Scientist: The target is a DUF4160 domain-containing protein from Cytophagales. The site combines a helix near its C-terminus with the first few residues of the chain, and the binder is a nanobody, numbered sequentially rather than by an antibody scheme.

Target sequence: MPRVLTIQGYIFYFFAADCAERAHMHVKKGDASGKLWIKPDIAVFYLKGFKQKEKRQLLKLAEENIAQLTEYWDAYCNN

Starting nanobody: QVQLAESGGGLVQPGGSLRLSCSASGGTSRIGIMGWYRQAPGKQRELVASILVVGSGATNYADSVKGRFTISRDNVEKRVYLEMNNLKPEDTAVYYCNALGGGLEYWGQGTQVTVSS

Colleague: All structures and shifts in binding here are computed, not measured. At the start, the nanobody's CDR2 lies along target residues Q68, E71, Y72 and A75, CDR1 reaches Y72, A75 and N79, and CDR3 meets P2 and Y76. Framework residues L47 and N60 contact the target's N-terminal stretch.

Scientist: What happens with the nanobody mutations G32→T in CDR1 and G101→R in CDR3?

Colleague: Computed binding goes down sharply, so the starting design remains the current lead. Both glycines graze the target around A75, and the mutant has no reliable placement. Larger side chains may not fit, but the two effects cannot be separated.

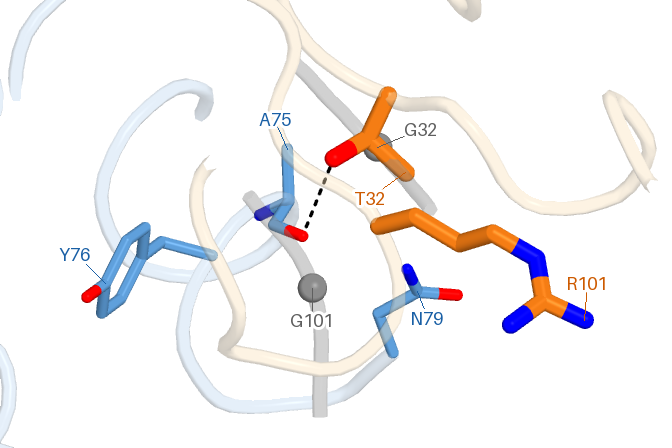
G32→T and G101→R near target A75, Y76 and N79, with old side chains gray, new ones orange and target residues blue. Each close-up shows one of several predicted models, with close polar atoms joined by dashes; the discussion ignores those that don't recur across predictions.

Scientist: And L52→H, in CDR2?

Colleague: It is predicted to be very harmful and is dropped. The leucine rests against target E71 and Y72, whereas histidine yields no dependable model of the complex. A rigid, more polar ring probably cannot reproduce that nonpolar packing.

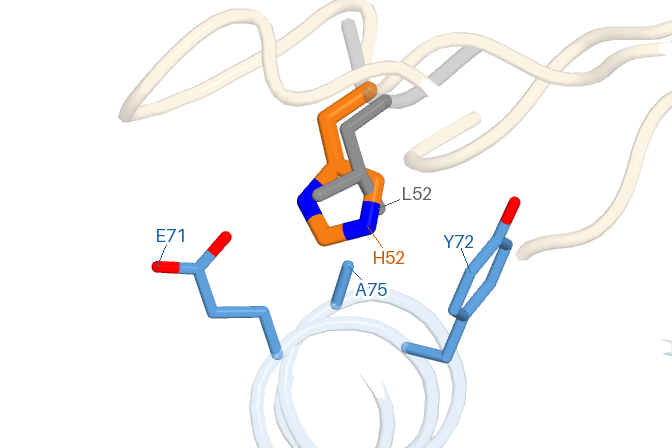
L52→H beside target E71, Y72 and A75.

Scientist: How about T59→S in CDR2 with G103→R in CDR3?

Colleague: Predicted binding is stronger, and this mutant becomes the current lead. R103 keeps the glycine's backbone hydrogen bonds to target Y76, while its long side chain lies against C19 and C77 and bonds to the C77 backbone. Binder position 59 goes from skimming target Q68 to a backbone hydrogen bond with it. Binder S50 gains a bond to Y72, and N60 and K66 bond to the backbone of target T6, though N60 loses V4 and binder V54 loosens from A75. Either mutation could contribute.

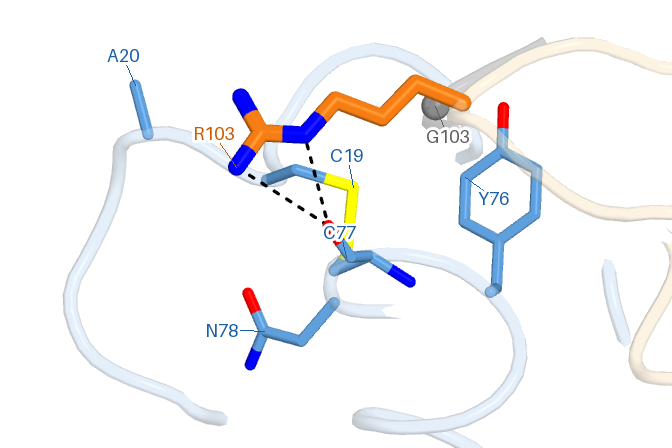
G103→R with target C19, A20, Y76, C77 and N78.

Scientist: What do S50→N and I51→E do in CDR2?

Colleague: Computed binding is about unchanged, so the current lead stays. Like the serine, N50 hydrogen-bonds to target Y72, and it also leans on that residue and bonds to the R3 backbone, though its own backbone bond to Y72 goes. Position 51 hardly meets Y72 in either form, which may be why a charge is tolerated.

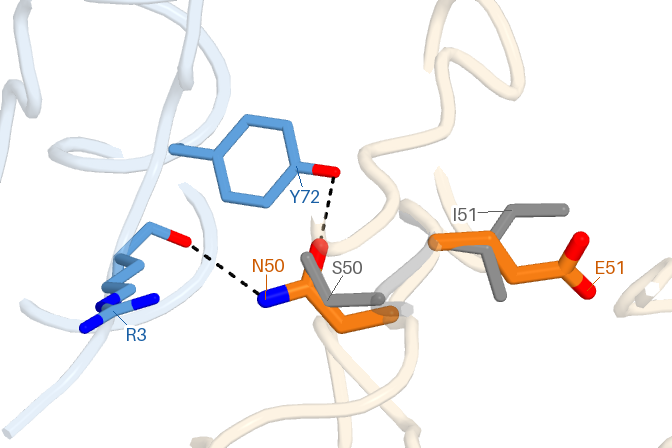
S50→N and I51→E near target R3 and Y72.

Scientist: Take G102→D with R103→L, both in CDR3.

Colleague: That mutant is expected to be a much weaker binder and is set aside. D102 retains the backbone bond to target Y76. L103 still touches C19, but loses the C77 contacts and its bond to the Y76 backbone, and binder I31 loses its bond to N79. Leucine's side chain cannot donate hydrogen bonds as arginine's does, and aspartate may strain the loop.

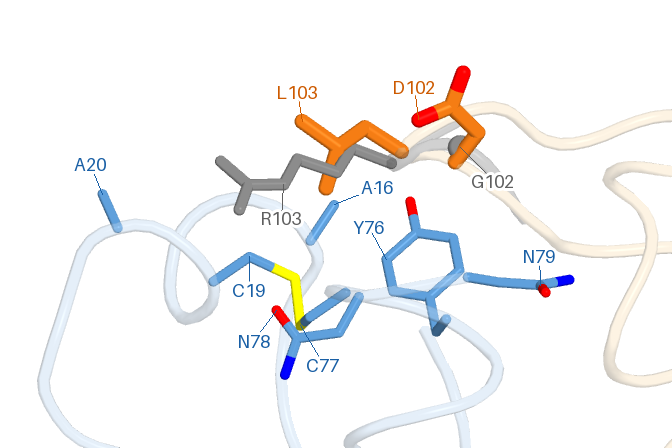
G102→D and R103→L among target residues including C19, Y76, C77 and N79.

Scientist: What about L100→G and R103→G in the same loop?

Colleague: Predicted binding is weaker, and neither is kept. Without its side chain, position 100 no longer packs against target P2 and Y76. Position 103 gives up C19 and C77, retaining only its backbone pairing with Y76. Binder I33 picks up contact with Y76, apparently too little to compensate.

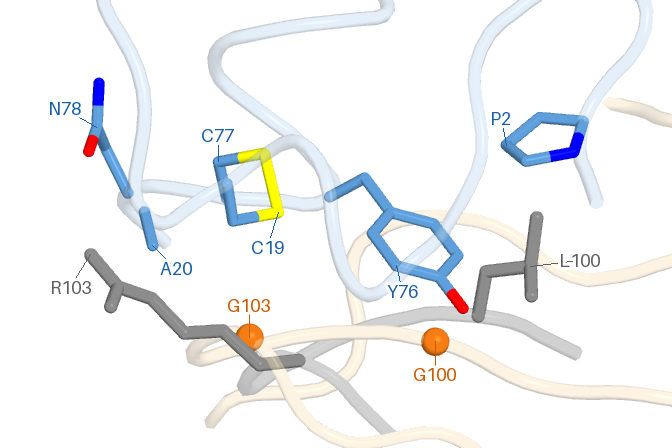
L100→G and R103→G with target residues including P2, C19, Y76 and C77.

Scientist: And V54→S in CDR2 together with G101→P?

Colleague: Computed binding goes far down, leaving the current lead in place. Position 54 only brushes target A75 before and after, while P101 loses the glycine's faint contact with A75 and Y76. Backbone hydrogen bonds disappear across the CDRs, from binder I31 to N79, S56 to E71 and R103 to Y76. Proline's restricted backbone may shift the whole fit, although the serine could also matter.

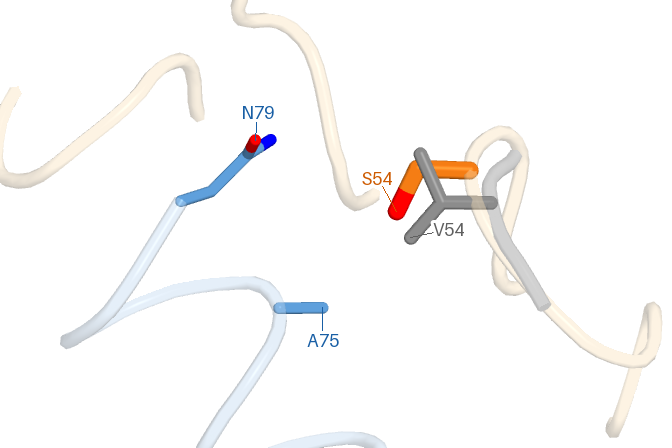
V54→S beside target A75 and N79.

Scientist: What does G101→T do alone?

Colleague: It is predicted to be severely harmful, so glycine stays. Threonine makes no lasting contact where glycine skims target A75 and Y76. Binder I31 loses its bond to N79, and R103 trades packing against C77 for Y76. This single mutation suggests that position 101 needs glycine's small size or backbone freedom, despite contributing little direct contact.

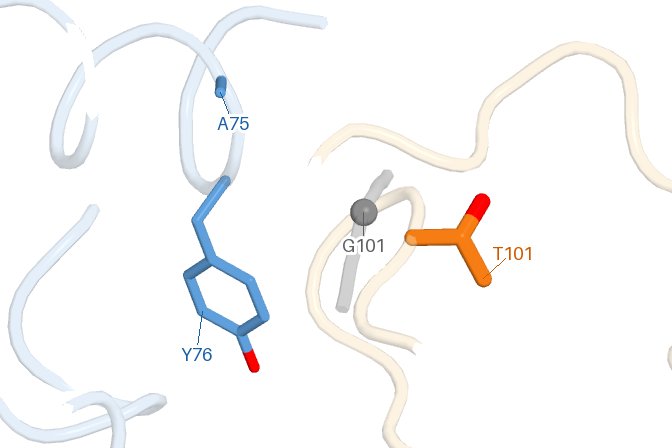
G101→T near target A75 and Y76.

Scientist: How does G32→F with S50→Y fare?

Colleague: Predicted binding is far weaker, and the pair is discarded. In the current lead, G32 sits lightly against target A75 and N79, and S50 hydrogen-bonds to Y72. The mutant cannot be placed with confidence. Either aromatic ring might crowd the helix, but there are no trustworthy new contacts to show it.

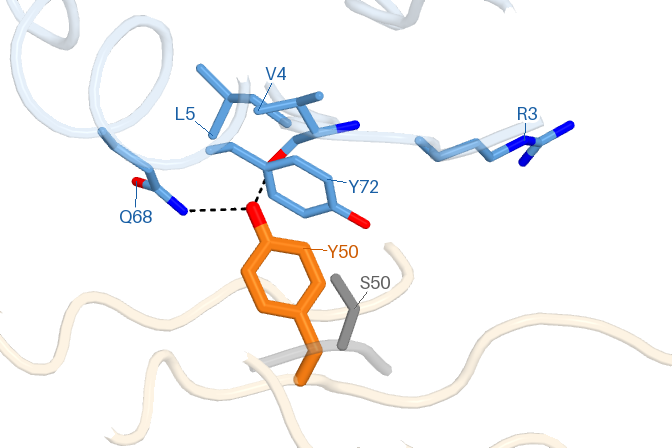
S50→Y with target R3, V4, L5, Q68 and Y72.

Scientist: And I33→M, in CDR1?

Colleague: Computed binding goes down steeply, so isoleucine is retained. Methionine keeps the packing against target Y72 and A75 and even adds Y76, so the contacts do not explain the result. One possibility is that branched isoleucine holds a shape that flexible methionine does not.

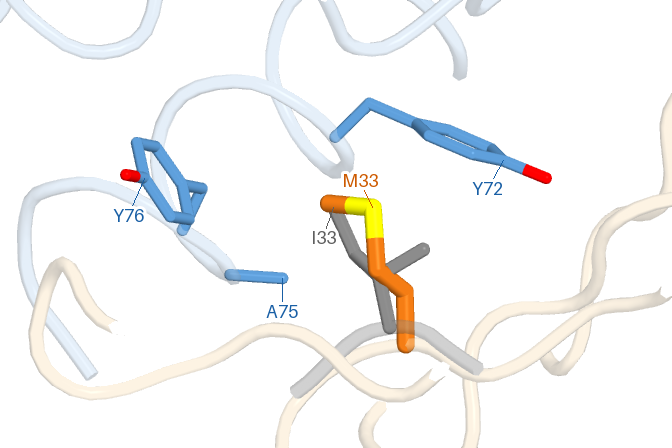
I33→M beside target Y72, A75 and Y76.

Scientist: What comes of L100→Y with G101→D?

Colleague: This is expected to be a far weaker binder, and the current lead stands. L100 normally nestles against target P2 and Y76, but no convincing arrangement emerges for the mutant. Replacing G101 could be enough to account for that, so we learn little about tyrosine itself.

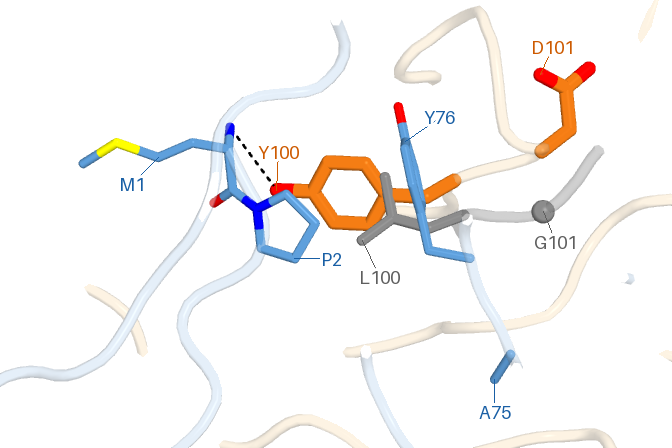
L100→Y and G101→D near target M1, P2, A75 and Y76.

Scientist: Consider A58→T in CDR2 with G101→I.

Colleague: Together they are predicted to be very harmful and are not carried forward. A58 lies against target Q68 and bonds through its backbone to Y72, while the mutant's contacts are too uncertain to read. Isoleucine at 101 branches close to the backbone, as threonine does, and may disturb CDR3 similarly. The effect at 58 is unresolved.

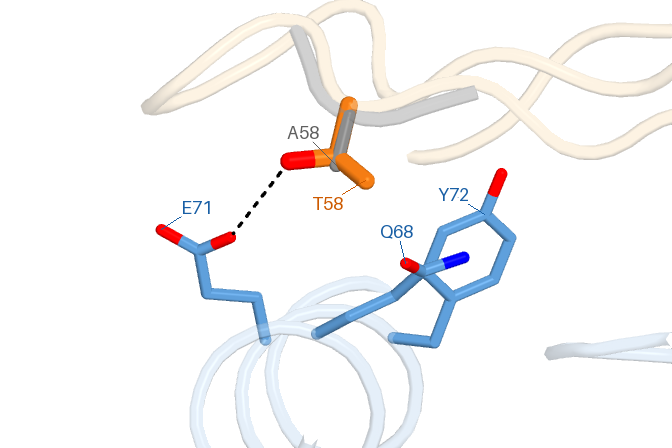
A58→T beside target Q68, E71 and Y72.

Scientist: What about G32→L and L100→S?

Colleague: Predicted binding is much weaker, so the current lead is unchanged. There is no reliable bound structure to inspect. Serine probably cannot replace leucine's nonpolar contact with target P2 and Y76, and L32 may crowd A75 and N79, but neither mutation is isolated.

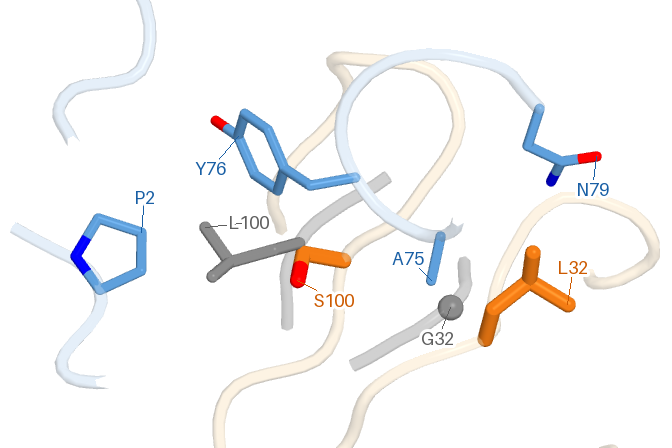
G32→L and L100→S with target P2, A75, Y76 and N79.

Scientist: And G55→Y, in CDR2?

Colleague: Computed binding goes up, making this mutant the current lead. Glycine scarcely reaches target E71, whereas tyrosine spreads over E71, D74 and A75, and binder V54 regains its packing against A75. Those target residues lie on neighboring helical turns, and a broad ring plausibly covers their nonpolar parts while its hydroxyl tolerates the polar surroundings.

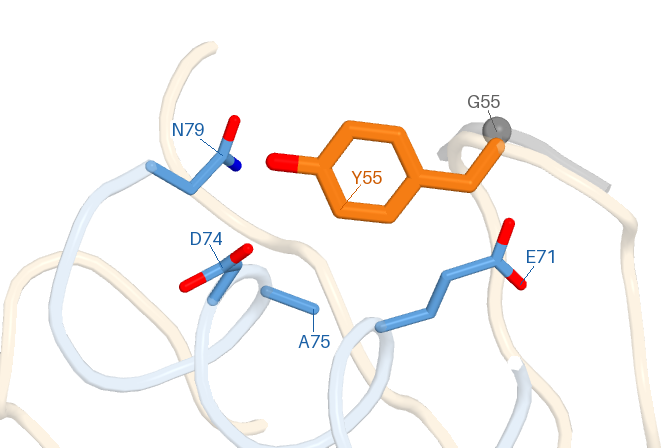
G55→Y with target E71, D74, A75 and N79.

Scientist: How do Y55→S and A58→N compare with that?

Colleague: The pair is predicted to be harmful, so Y55 and A58 stay. Serine leaves only a glancing contact with target E71, and binder V54 loses its packing against A75. N58 preserves alanine's contacts with Q68 and Y72 and adds a hydrogen bond to E71, which seems not to repay the loss of the ring.

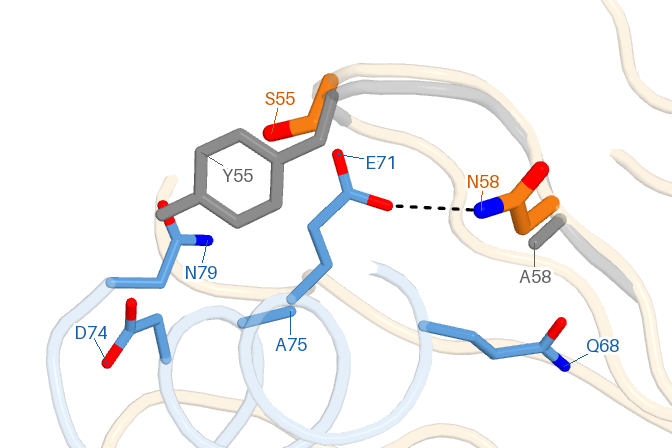
Y55→S and A58→N near target Q68, E71, D74, A75 and N79.

Scientist: What happens with S50→I and V54→I, both in CDR2?

Colleague: Predicted binding is stronger, and both mutations join the current lead. I50 exchanges serine's hydrogen bonds to target Y72 for packing against Y72 and P2, and I54 extends valine's contact with A75 to N79. Binder I33 now meets Y76, L52 bonds through its backbone to Y72, and N60 adds a bond to T6, while S59 loses its bond to Q68. Fuller nonpolar packing is a likely reason, though the credit cannot be divided.

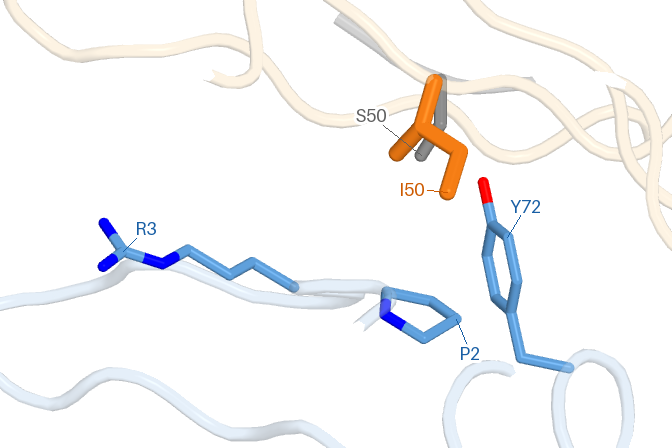
S50→I beside target P2, R3 and Y72.

Scientist: Which design comes out best overall?

Colleague: That one, which is expected to be a far stronger binder than the start and has a confidently modelled interface. It carries S50→I, V54→I, G55→Y, T59→S and G103→R.

Final nanobody: QVQLAESGGGLVQPGGSLRLSCSASGGTSRIGIMGWYRQAPGKQRELVAIILVIYSGASNYADSVKGRFTISRDNVEKRVYLEMNNLKPEDTAVYYCNALGGRLEYWGQGTQVTVSS

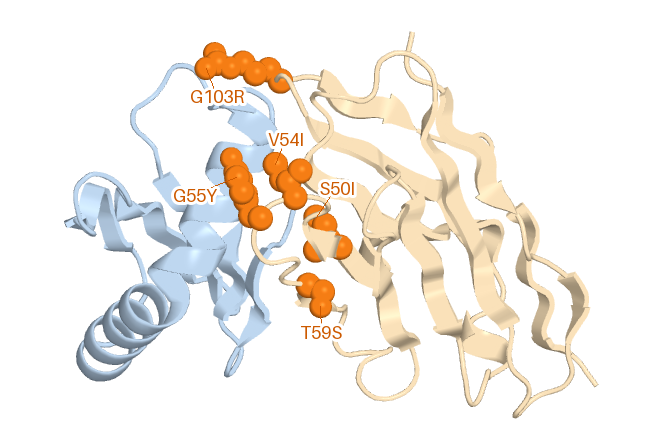
The whole final complex, with the target pale blue, the binder pale orange and side chains that differ from the start as orange spheres.

Scientist: So what does this target want from a binder?

Colleague: The predictions favor nonpolar cover along its helix: branched side chains at binder I33, I50, L52 and I54 around target Y72 and A75, a tyrosine at 55 across E71, D74 and A75, and L100 against P2 and Y76. Hydrogen bonds border that patch, from binder S56 to E71, N60 to the N-terminal stretch, and the backbone of 102 and 103 to Y76. The favored designs also have arginine at 103, long enough to reach target C19 and bond to C77.

The predictions argue against histidine at 52, methionine at 33 and replacing G101. Keeping G32 and G102 and avoiding small side chains at 55 and 100 also look prudent, though most of that evidence comes from paired mutations. Light contact alone does not mark room to grow: they favor a large ring at 55 but no side chain at 101.